# Editing an antibody against a putative gamma-glutamylcyclotransferase

The starting design is an antibody Fv whose heavy and light chains sit across loops and helices of a putative gamma-glutamylcyclotransferase from Actinomycetes. Every structure and outcome here is a computed prediction, unconfirmed by experiment.

Target: MTHTATRLARPTSKPSGRLGQLSEDQEPLFVYGSLRFPEVLLALLDRVPANAPAQAQGWRVAALADYVYPALVPAPGTANGILLLGLTTQEWHVLDAFENEIYQLHCLSLDNNRSGWAYVCHSFVGVLPQDWDAKHFAEHELDSYVERCRIWRQRHESVRTDLGQAGSR

Starting design: VH: EVQLVQSGAEVKKPGASVKVSCKASGYIFTQYQMYWVRQAPGQGLEWIGEIDPKLGFTNFNEKFKSRATLTVDTSTSTAYLELSSLRSEDTAVYYCARGRRLAYWGQGTLVTVSS VL: DIQMTQSPSSLSASVGDRVTITCKASQNIKTYLAWFQQKPGKAPKGLIYSASNLDSGVPSRFSGSGSGTDFTLTISSLQPEDFATYYCQQYYTISRTFGQGTKVEIK

Structure prediction before any mutation:
Amino acid sequence: MTHTATRLARPTSKPSGRLGQLSEDQEPLFVYGSLRFPEVLLALLDRVPANAPAQAQGWRVAALADYVYPALVPAPGTANGILLLGLTTQEWHVLDAFENEIYQLHCLSLDNNRSGWAYVCHSFVGVLPQDWDAKHFAEHELDSYVERCRIWRQRHESVRTDLGQAGSR
Amino acid sequence: EVQLVQSGAEVKKPGASVKVSCKASGYIFTQYQMYWVRQAPGQGLEWIGEIDPKLGFTNFNEKFKSRATLTVDTSTSTAYLELSSLRSEDTAVYYCARGRRLAYWGQGTLVTVSS
Amino acid sequence: DIQMTQSPSSLSASVGDRVTITCKASQNIKTYLAWFQQKPGKAPKGLIYSASNLDSGVPSRFSGSGSGTDFTLTISSLQPEDFATYYCQQYYTISRTFGQGTKVEIK
């Protein structure tokens, strides 16, 4: 009857401390790669959260040799992205589960005296000197990537359902 | 070190199917897409398709879409290409390769289709 | 599909020669181009990605240049181990295509 807390009781294979850095209130998330796209957000969250353009000084959105998505790396200059607002606790958990374990959450200073959390990887191999090409991603990679996100989301929800049906092991 | 070790040569008759394996080691199998490329004797390279080993999502060259199946077994870090309804023109060396830039290749598997 | 056309189809050269191979795309692929080397009986080996970036362990005598539709692979001083067939490949679209190959032979 009282299963509203089942998502909090769900076992996680990821370091739970990443989200432990967040306050009890909803926190903004700065996204700079595939999560900038409404289609990806729809596939993962079933909605497009309220958002605004944002910039992070001292960062660069770098291309990766072996991946269609980028890395956020320290560099002179400014990284462009989008600040996602009003994420629910459940939505934060979905996005955190989607993000690879190699990422850490960093609170970044953004333009207009704003701040936001971002997933940053410190140990990428194959960070390129070129910036990530978001236009090419949108034109040639996005449709395939969205299908990958849909499949991931279905499997993620299926695992949660199986754990609930198997008695929450 | 990254290694991709493929199954041995195959001889098939027209109309049969073949399944080529590619066992990966030296990296986390689910972190990189696997690509399949073939080379007919004396010819160039032809992309067949790709698979996301974490999700099983595939993309194919249209030429092969109706006859090729790509699968993985993550418990053994092995990718598979199955090609059905074989014709003599499918005689080729079949390669697996890892990663978007195709940096690492298997040794190749010769598939010969003859009547 | 994006067609990739290499020139020449074959060439003969001596050790120490400067060798240039070209690759032309049927449409703009920006810098989404790779070069591969293949020796007889062996799998291809990556040389260049993103038009001009050397793969790990590739000798500095290899270089790549170009963007858009016209690309060049250069071997500044040909060595005995460089006699092989070279392929370009675009990965601008999901449907990857290769050039037909350029065979570099001993003169």

Residues are numbered sequentially along each chain, not by an antibody scheme. Heavy Leu55 and Phe57 lie against the target helix bearing Arg148 and Ile151. Heavy Arg100 and Arg101 meet the target loop around Asp66, with Arg100 also reaching target Glu141. Light Tyr32 and Tyr92 both hold target His136, while light Lys30 pairs with target Asp133. This design is the initial reference, and each mutant is built from and compared with the current reference.

## Heavy Arg101Thr

Heavy Arg101Thr, in CDR-H3, is predicted to stabilize the complex. Arginine forms a salt bridge with target Asp66, whereas threonine rests against target Ala65, and heavy Arg100 gains a backbone hydrogen bond to Asp66. The smaller side chain may let the loops fit together better. This mutant becomes the reference.

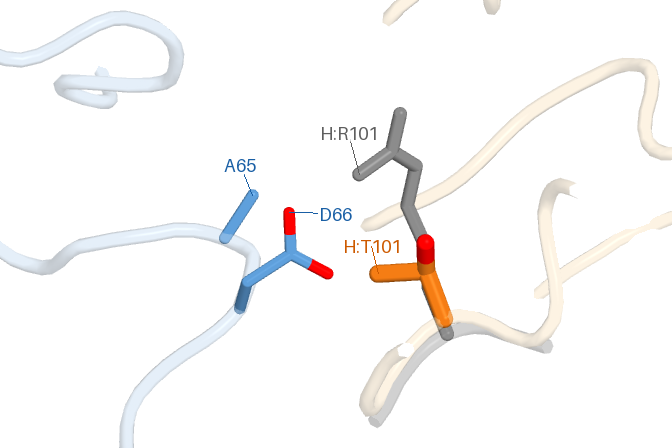
Heavy Arg101Thr, with the old side chain in gray, the new one in orange, and target Ala65 and Asp66 in blue. Only one of the repeated predictions is pictured each time, with dashes for its possible hydrogen bonds; the discussion ignores those that don't recur across predictions.

## Light Tyr32Leu

With light Tyr32Leu, in CDR-L1, predicted affinity decreases sharply. Tyrosine both lies against target His136 and hydrogen-bonds to it. The mutant cannot be placed reliably on the target, plausibly because leucine lacks the flat ring and hydroxyl that suit a histidine partner. Tyrosine stays.

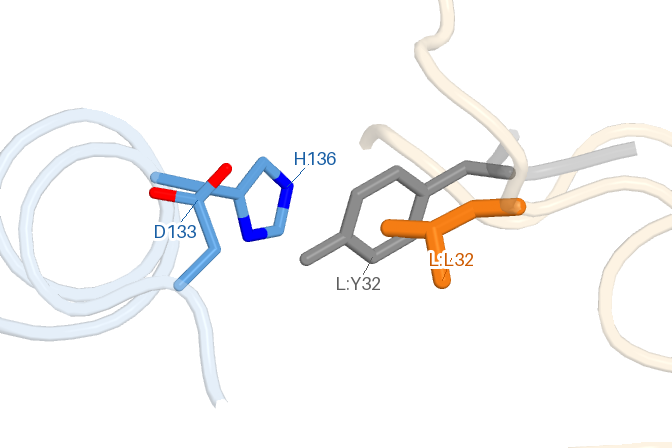
Light Tyr32Leu beside target Asp133 and His136.

## Light Lys30Arg and Tyr32Pro

Together, light Lys30Arg and Tyr32Pro are expected to reduce affinity greatly. No dependable pose emerges. Arginine could in principle preserve lysine's salt bridge to target Asp133, while proline removes the ring touching target His136 and constrains the backbone. Proline is the likelier culprit, though it is not tested alone. Neither edit is kept.

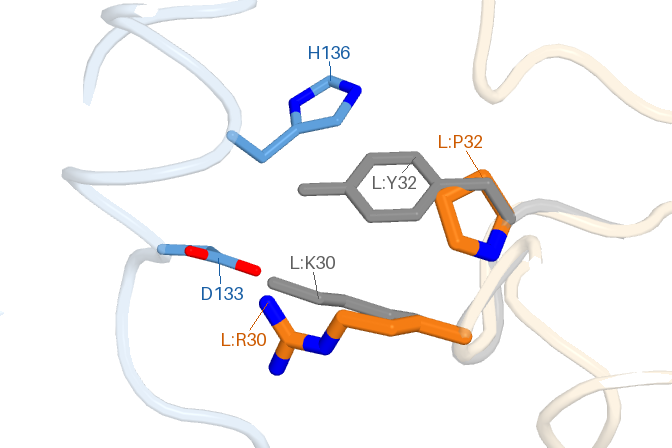
Light Lys30Arg and Tyr32Pro laid onto the reference pose, near target Asp133 and His136.

## Light Tyr49Phe

The framework edit light Tyr49Phe leaves predicted affinity essentially unchanged. Either ring nestles against target Ala65 and Leu128, suggesting that this nonpolar patch has little use for the hydroxyl. The reference keeps tyrosine.

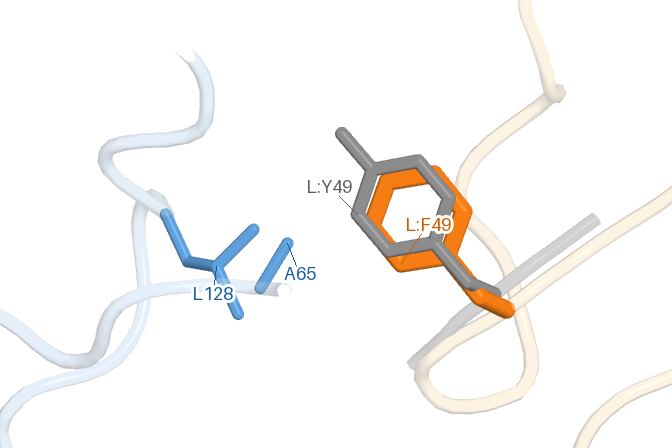
Light Tyr49Phe with target Ala65 and Leu128.

## Light Tyr92His

Light Tyr92His, in CDR-L3, is predicted to destabilize the complex substantially. Histidine retains the backbone hydrogen bond to target His136 and still touches His136 and His140, so local contacts do not explain the drop. The effect may be indirect, since heavy Arg100 loses its backbone hydrogen bond to target Asp66 and its salt bridge to target Glu141. The edit is dropped.

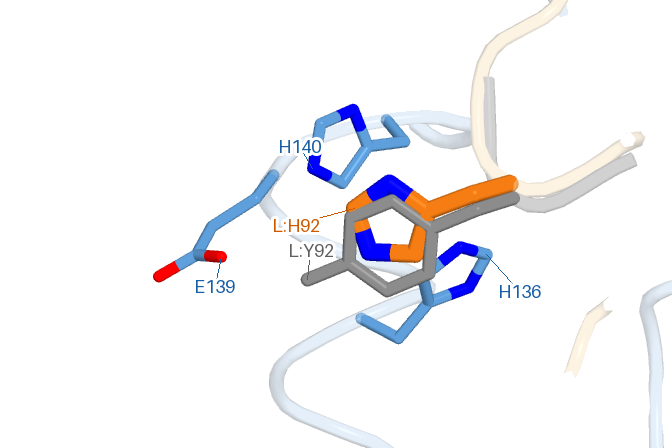
Light Tyr92His near target His136, Glu139 and His140.

## Heavy Leu55Trp and light Asn53Phe

Predicted affinity decreases steeply when heavy Leu55Trp joins light Asn53Phe. The CDR-H2 leucine fits against target Arg148, Ile151 and Trp152, while the CDR-L2 asparagine only grazes target Leu128, Pro129 and Gln130. Tryptophan may be too bulky for the helix surface, but with paired edits and no reliable pose, the cause remains open. The reference stands.

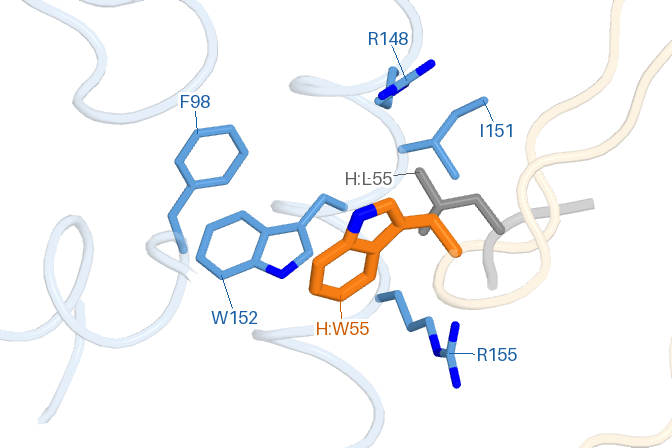
Heavy Leu55Trp among target Phe98, Arg148, Ile151, Trp152 and Arg155.

## Heavy Gln31His and Phe57Leu

Combining heavy Gln31His and Phe57Leu is expected to reduce affinity by a wide margin. Heavy position 31 keeps its backbone hydrogen bond to target Tyr67. Leucine still touches target Glu147 and Arg148 but loses Ser144 and Ile151, and heavy Asn59 no longer hydrogen-bonds to Ser144. Poorer coverage of the helix is a plausible cause, although neither edit is isolated. Both are discarded.

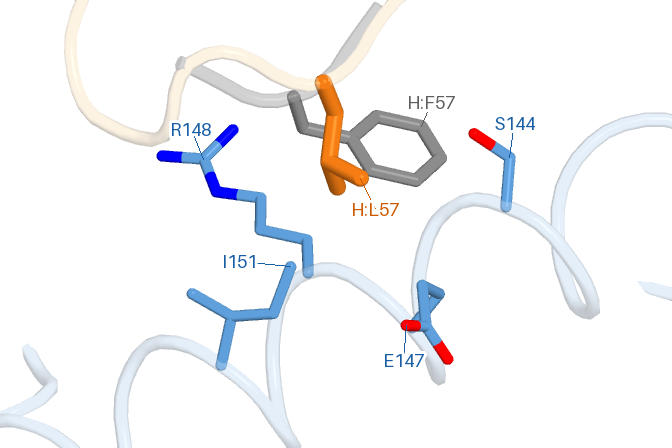
Heavy Phe57Leu beside target Ser144, Glu147, Arg148 and Ile151.

## Heavy Arg100His

Heavy Arg100His is predicted to destabilize the complex severely. Arginine lies against target Asp66 and Val68, makes backbone-mediated hydrogen bonds with Asp66 and Tyr67, and pairs with Glu141. Histidine retains only the packing against Asp66, and the pose shifts. A short, mostly neutral ring probably cannot match arginine's reach and hydrogen bonding. Arginine remains.

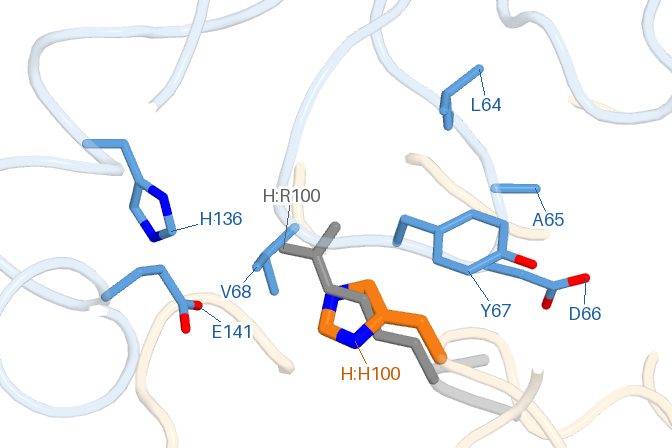
Heavy Arg100His with target Leu64 through Val68, His136 and Glu141.

## Heavy Leu55Asp and Phe57Thr

Heavy Leu55Asp and Phe57Thr bring a large decrease in predicted affinity. The original side chains together cover target Arg148, Ile151 and their neighbors, whereas the mutant has no trustworthy placement. Smaller polar residues probably cover this surface poorly, and burying them costs favorable contact with water. Neither is carried forward.

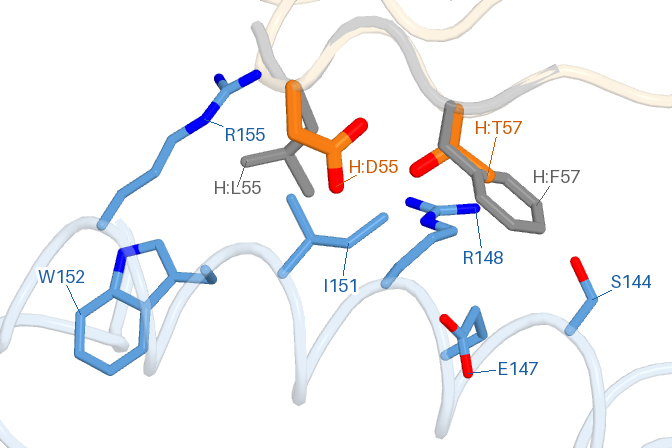
Heavy Leu55Asp and Phe57Thr overlaid on the reference pose, with target residues including Arg148, Ile151 and Trp152.

## Heavy Tyr32Ile and Arg100Asp

Pairing heavy Tyr32Ile with Arg100Asp is expected to reduce affinity drastically. Both original residues touch target Asp66, and the mutant's position is too uncertain to show new contacts. Aspartate would shorten the reach and bring negative charge near that acidic residue, though losing the tyrosine ring may also matter. The reference is unchanged.

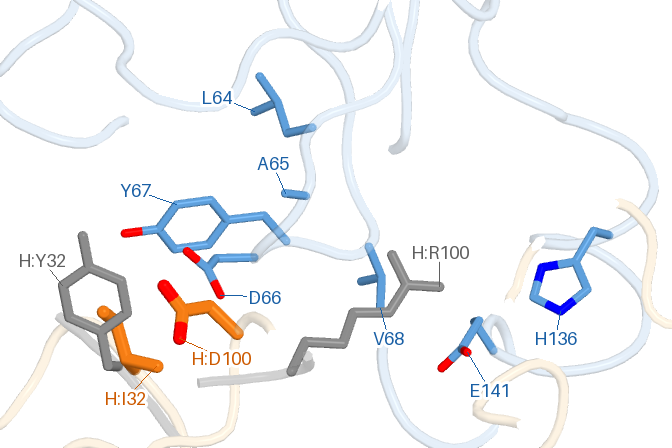
Heavy Arg100Asp and Tyr32Ile laid onto the reference pose, near target Leu64 through Val68, His136 and Glu141.

## Heavy Gly56Ser and light Asn53Leu

Predicted affinity increases with heavy Gly56Ser and light Asn53Leu. Glycine only brushes target Arg155, and serine makes no consistent target contact. Leucine settles against target Pro129, which asparagine merely skims, and light Ser50 gains a hydrogen bond to target Gln130. Heavy Arg100 exchanges its salt bridge to target Glu141 for hydrogen bonds to the target backbone at Leu64 and Ala65. Nonpolar contact with proline may help, but the credit cannot be divided. Both edits enter the reference.

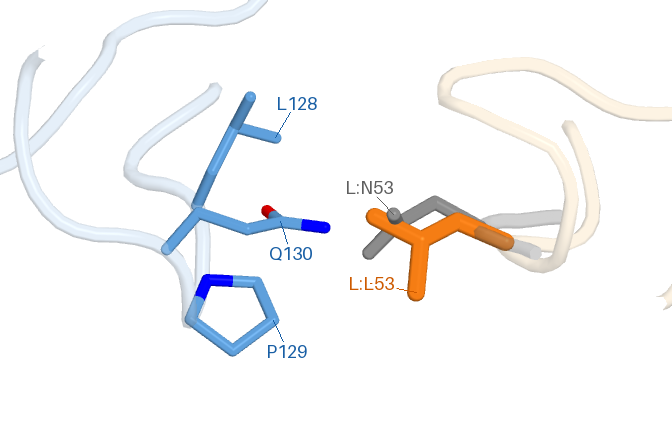
Light Asn53Leu beside target Leu128, Pro129 and Gln130.

## Heavy Arg100Thr and light Leu53Asn

Heavy Arg100Thr, with the reversion light Leu53Asn, is predicted to destabilize the complex greatly. No convincing pose remains. Threonine is probably too short to reproduce arginine's network along target Leu64 through Val68. Removing the leucine against target Pro129 may contribute, although earlier references tolerate asparagine there. Both edits are set aside.

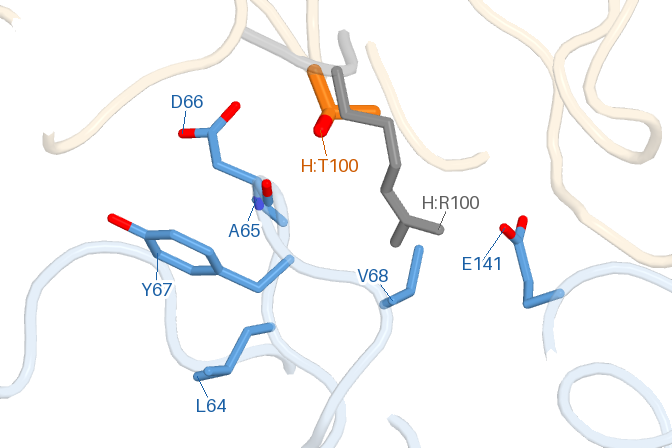
Heavy Arg100Thr overlaid on the reference pose, with target Leu64 through Val68 and Glu141.

## Heavy Gln33Asp and Asn59Arg

Heavy Gln33Asp and Asn59Arg are expected to enhance affinity. In CDR-H1, aspartate turns a hydrogen bond with target Arg148 into a salt bridge. In CDR-H2, arginine keeps the hydrogen bond to target Ser144, leans against it, and adds a salt bridge to target Glu141. Together, these charge pairs seem to outweigh the new arginine's proximity to positive Arg148 and the loss of heavy Thr101's contact with target Ala65. This mutant becomes the reference.

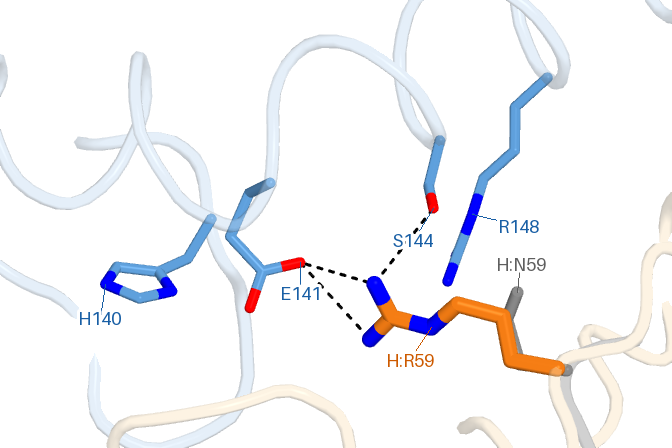
Heavy Asn59Arg among target His140, Glu141, Ser144 and Arg148.

## Light Leu53Glu and Ile94Thr

Predicted affinity holds roughly steady with light Leu53Glu and Ile94Thr. Glutamate still rests on target Pro129, perhaps through its methylene groups. Isoleucine grazes target His140 and Ser144, and threonine grazes only His140. Heavy Thr101 regains contact with target Ala65, while heavy Glu50 loses a salt bridge to target Arg148, so the changes may offset each other. Neither edit is adopted.

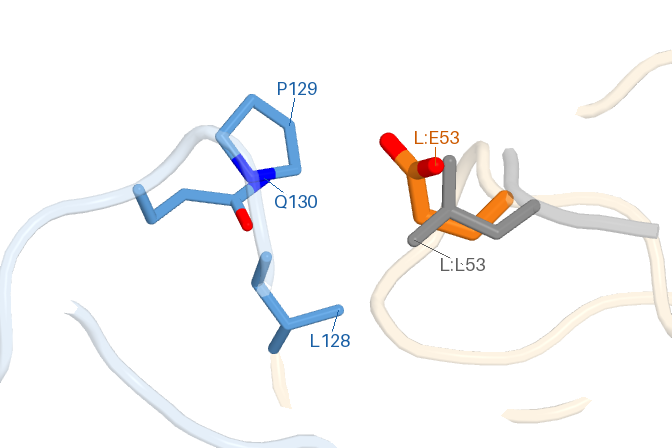
Light Leu53Glu near target Leu128, Pro129 and Gln130.

## What this target wants from a binder

The best design overall carries heavy Gln33Asp, Gly56Ser, Asn59Arg and Arg101Thr, plus light Asn53Leu. Its interface is confidently modeled, and its predicted affinity is far above that of the start.

Final design: VH: EVQLVQSGAEVKKPGASVKVSCKASGYIFTQYDMYWVRQAPGQGLEWIGEIDPKLSFTRFNEKFKSRATLTVDTSTSTAYLELSSLRSEDTAVYYCARGRTLAYWGQGTLVTVSS VL: DIQMTQSPSSLSASVGDRVTITCKASQNIKTYLAWFQQKPGKAPKGLIYSASLLDSGVPSRFSGSGSGTDFTLTISSLQPEDFATYYCQQYYTISRTFGQGTKVEIK

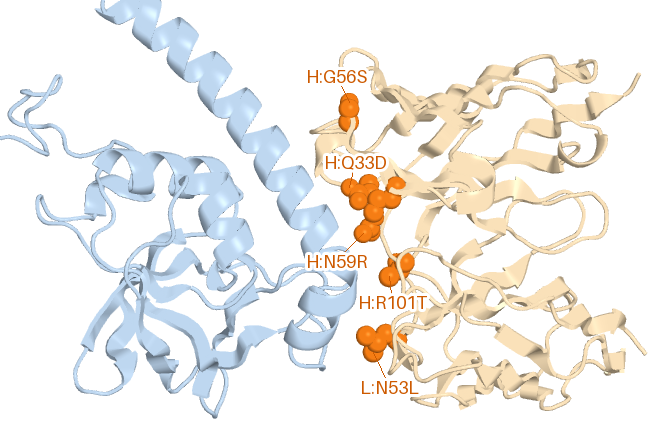
The final complex, with the target in pale blue, the binder in pale orange, and side chains that differ from the start as orange spheres.

Along the target helix bearing Arg148, the predictions favor nonpolar cover with matched charges nearby: leucine at heavy 55, an aromatic ring at heavy 57, acidic heavy Asp33, Glu50 and Asp52 around Arg148, and heavy Arg59 facing target Glu141. At the target's Asp66 loop, they favor a long, hydrogen-bonding arginine at heavy 100 beside a small threonine at heavy 101.

On the light chain, they favor tyrosines at 32 and 92 against target His136. Light 49 accepts either tyrosine or phenylalanine, and light 53 appears to accept different side chains that reach target Pro129.

The predictions argue against replacing heavy Arg100, light Tyr32 or light Tyr92. Less certainly, because those edits come in pairs, they also discourage bulk or charge at heavy 55 and smaller side chains at heavy 57.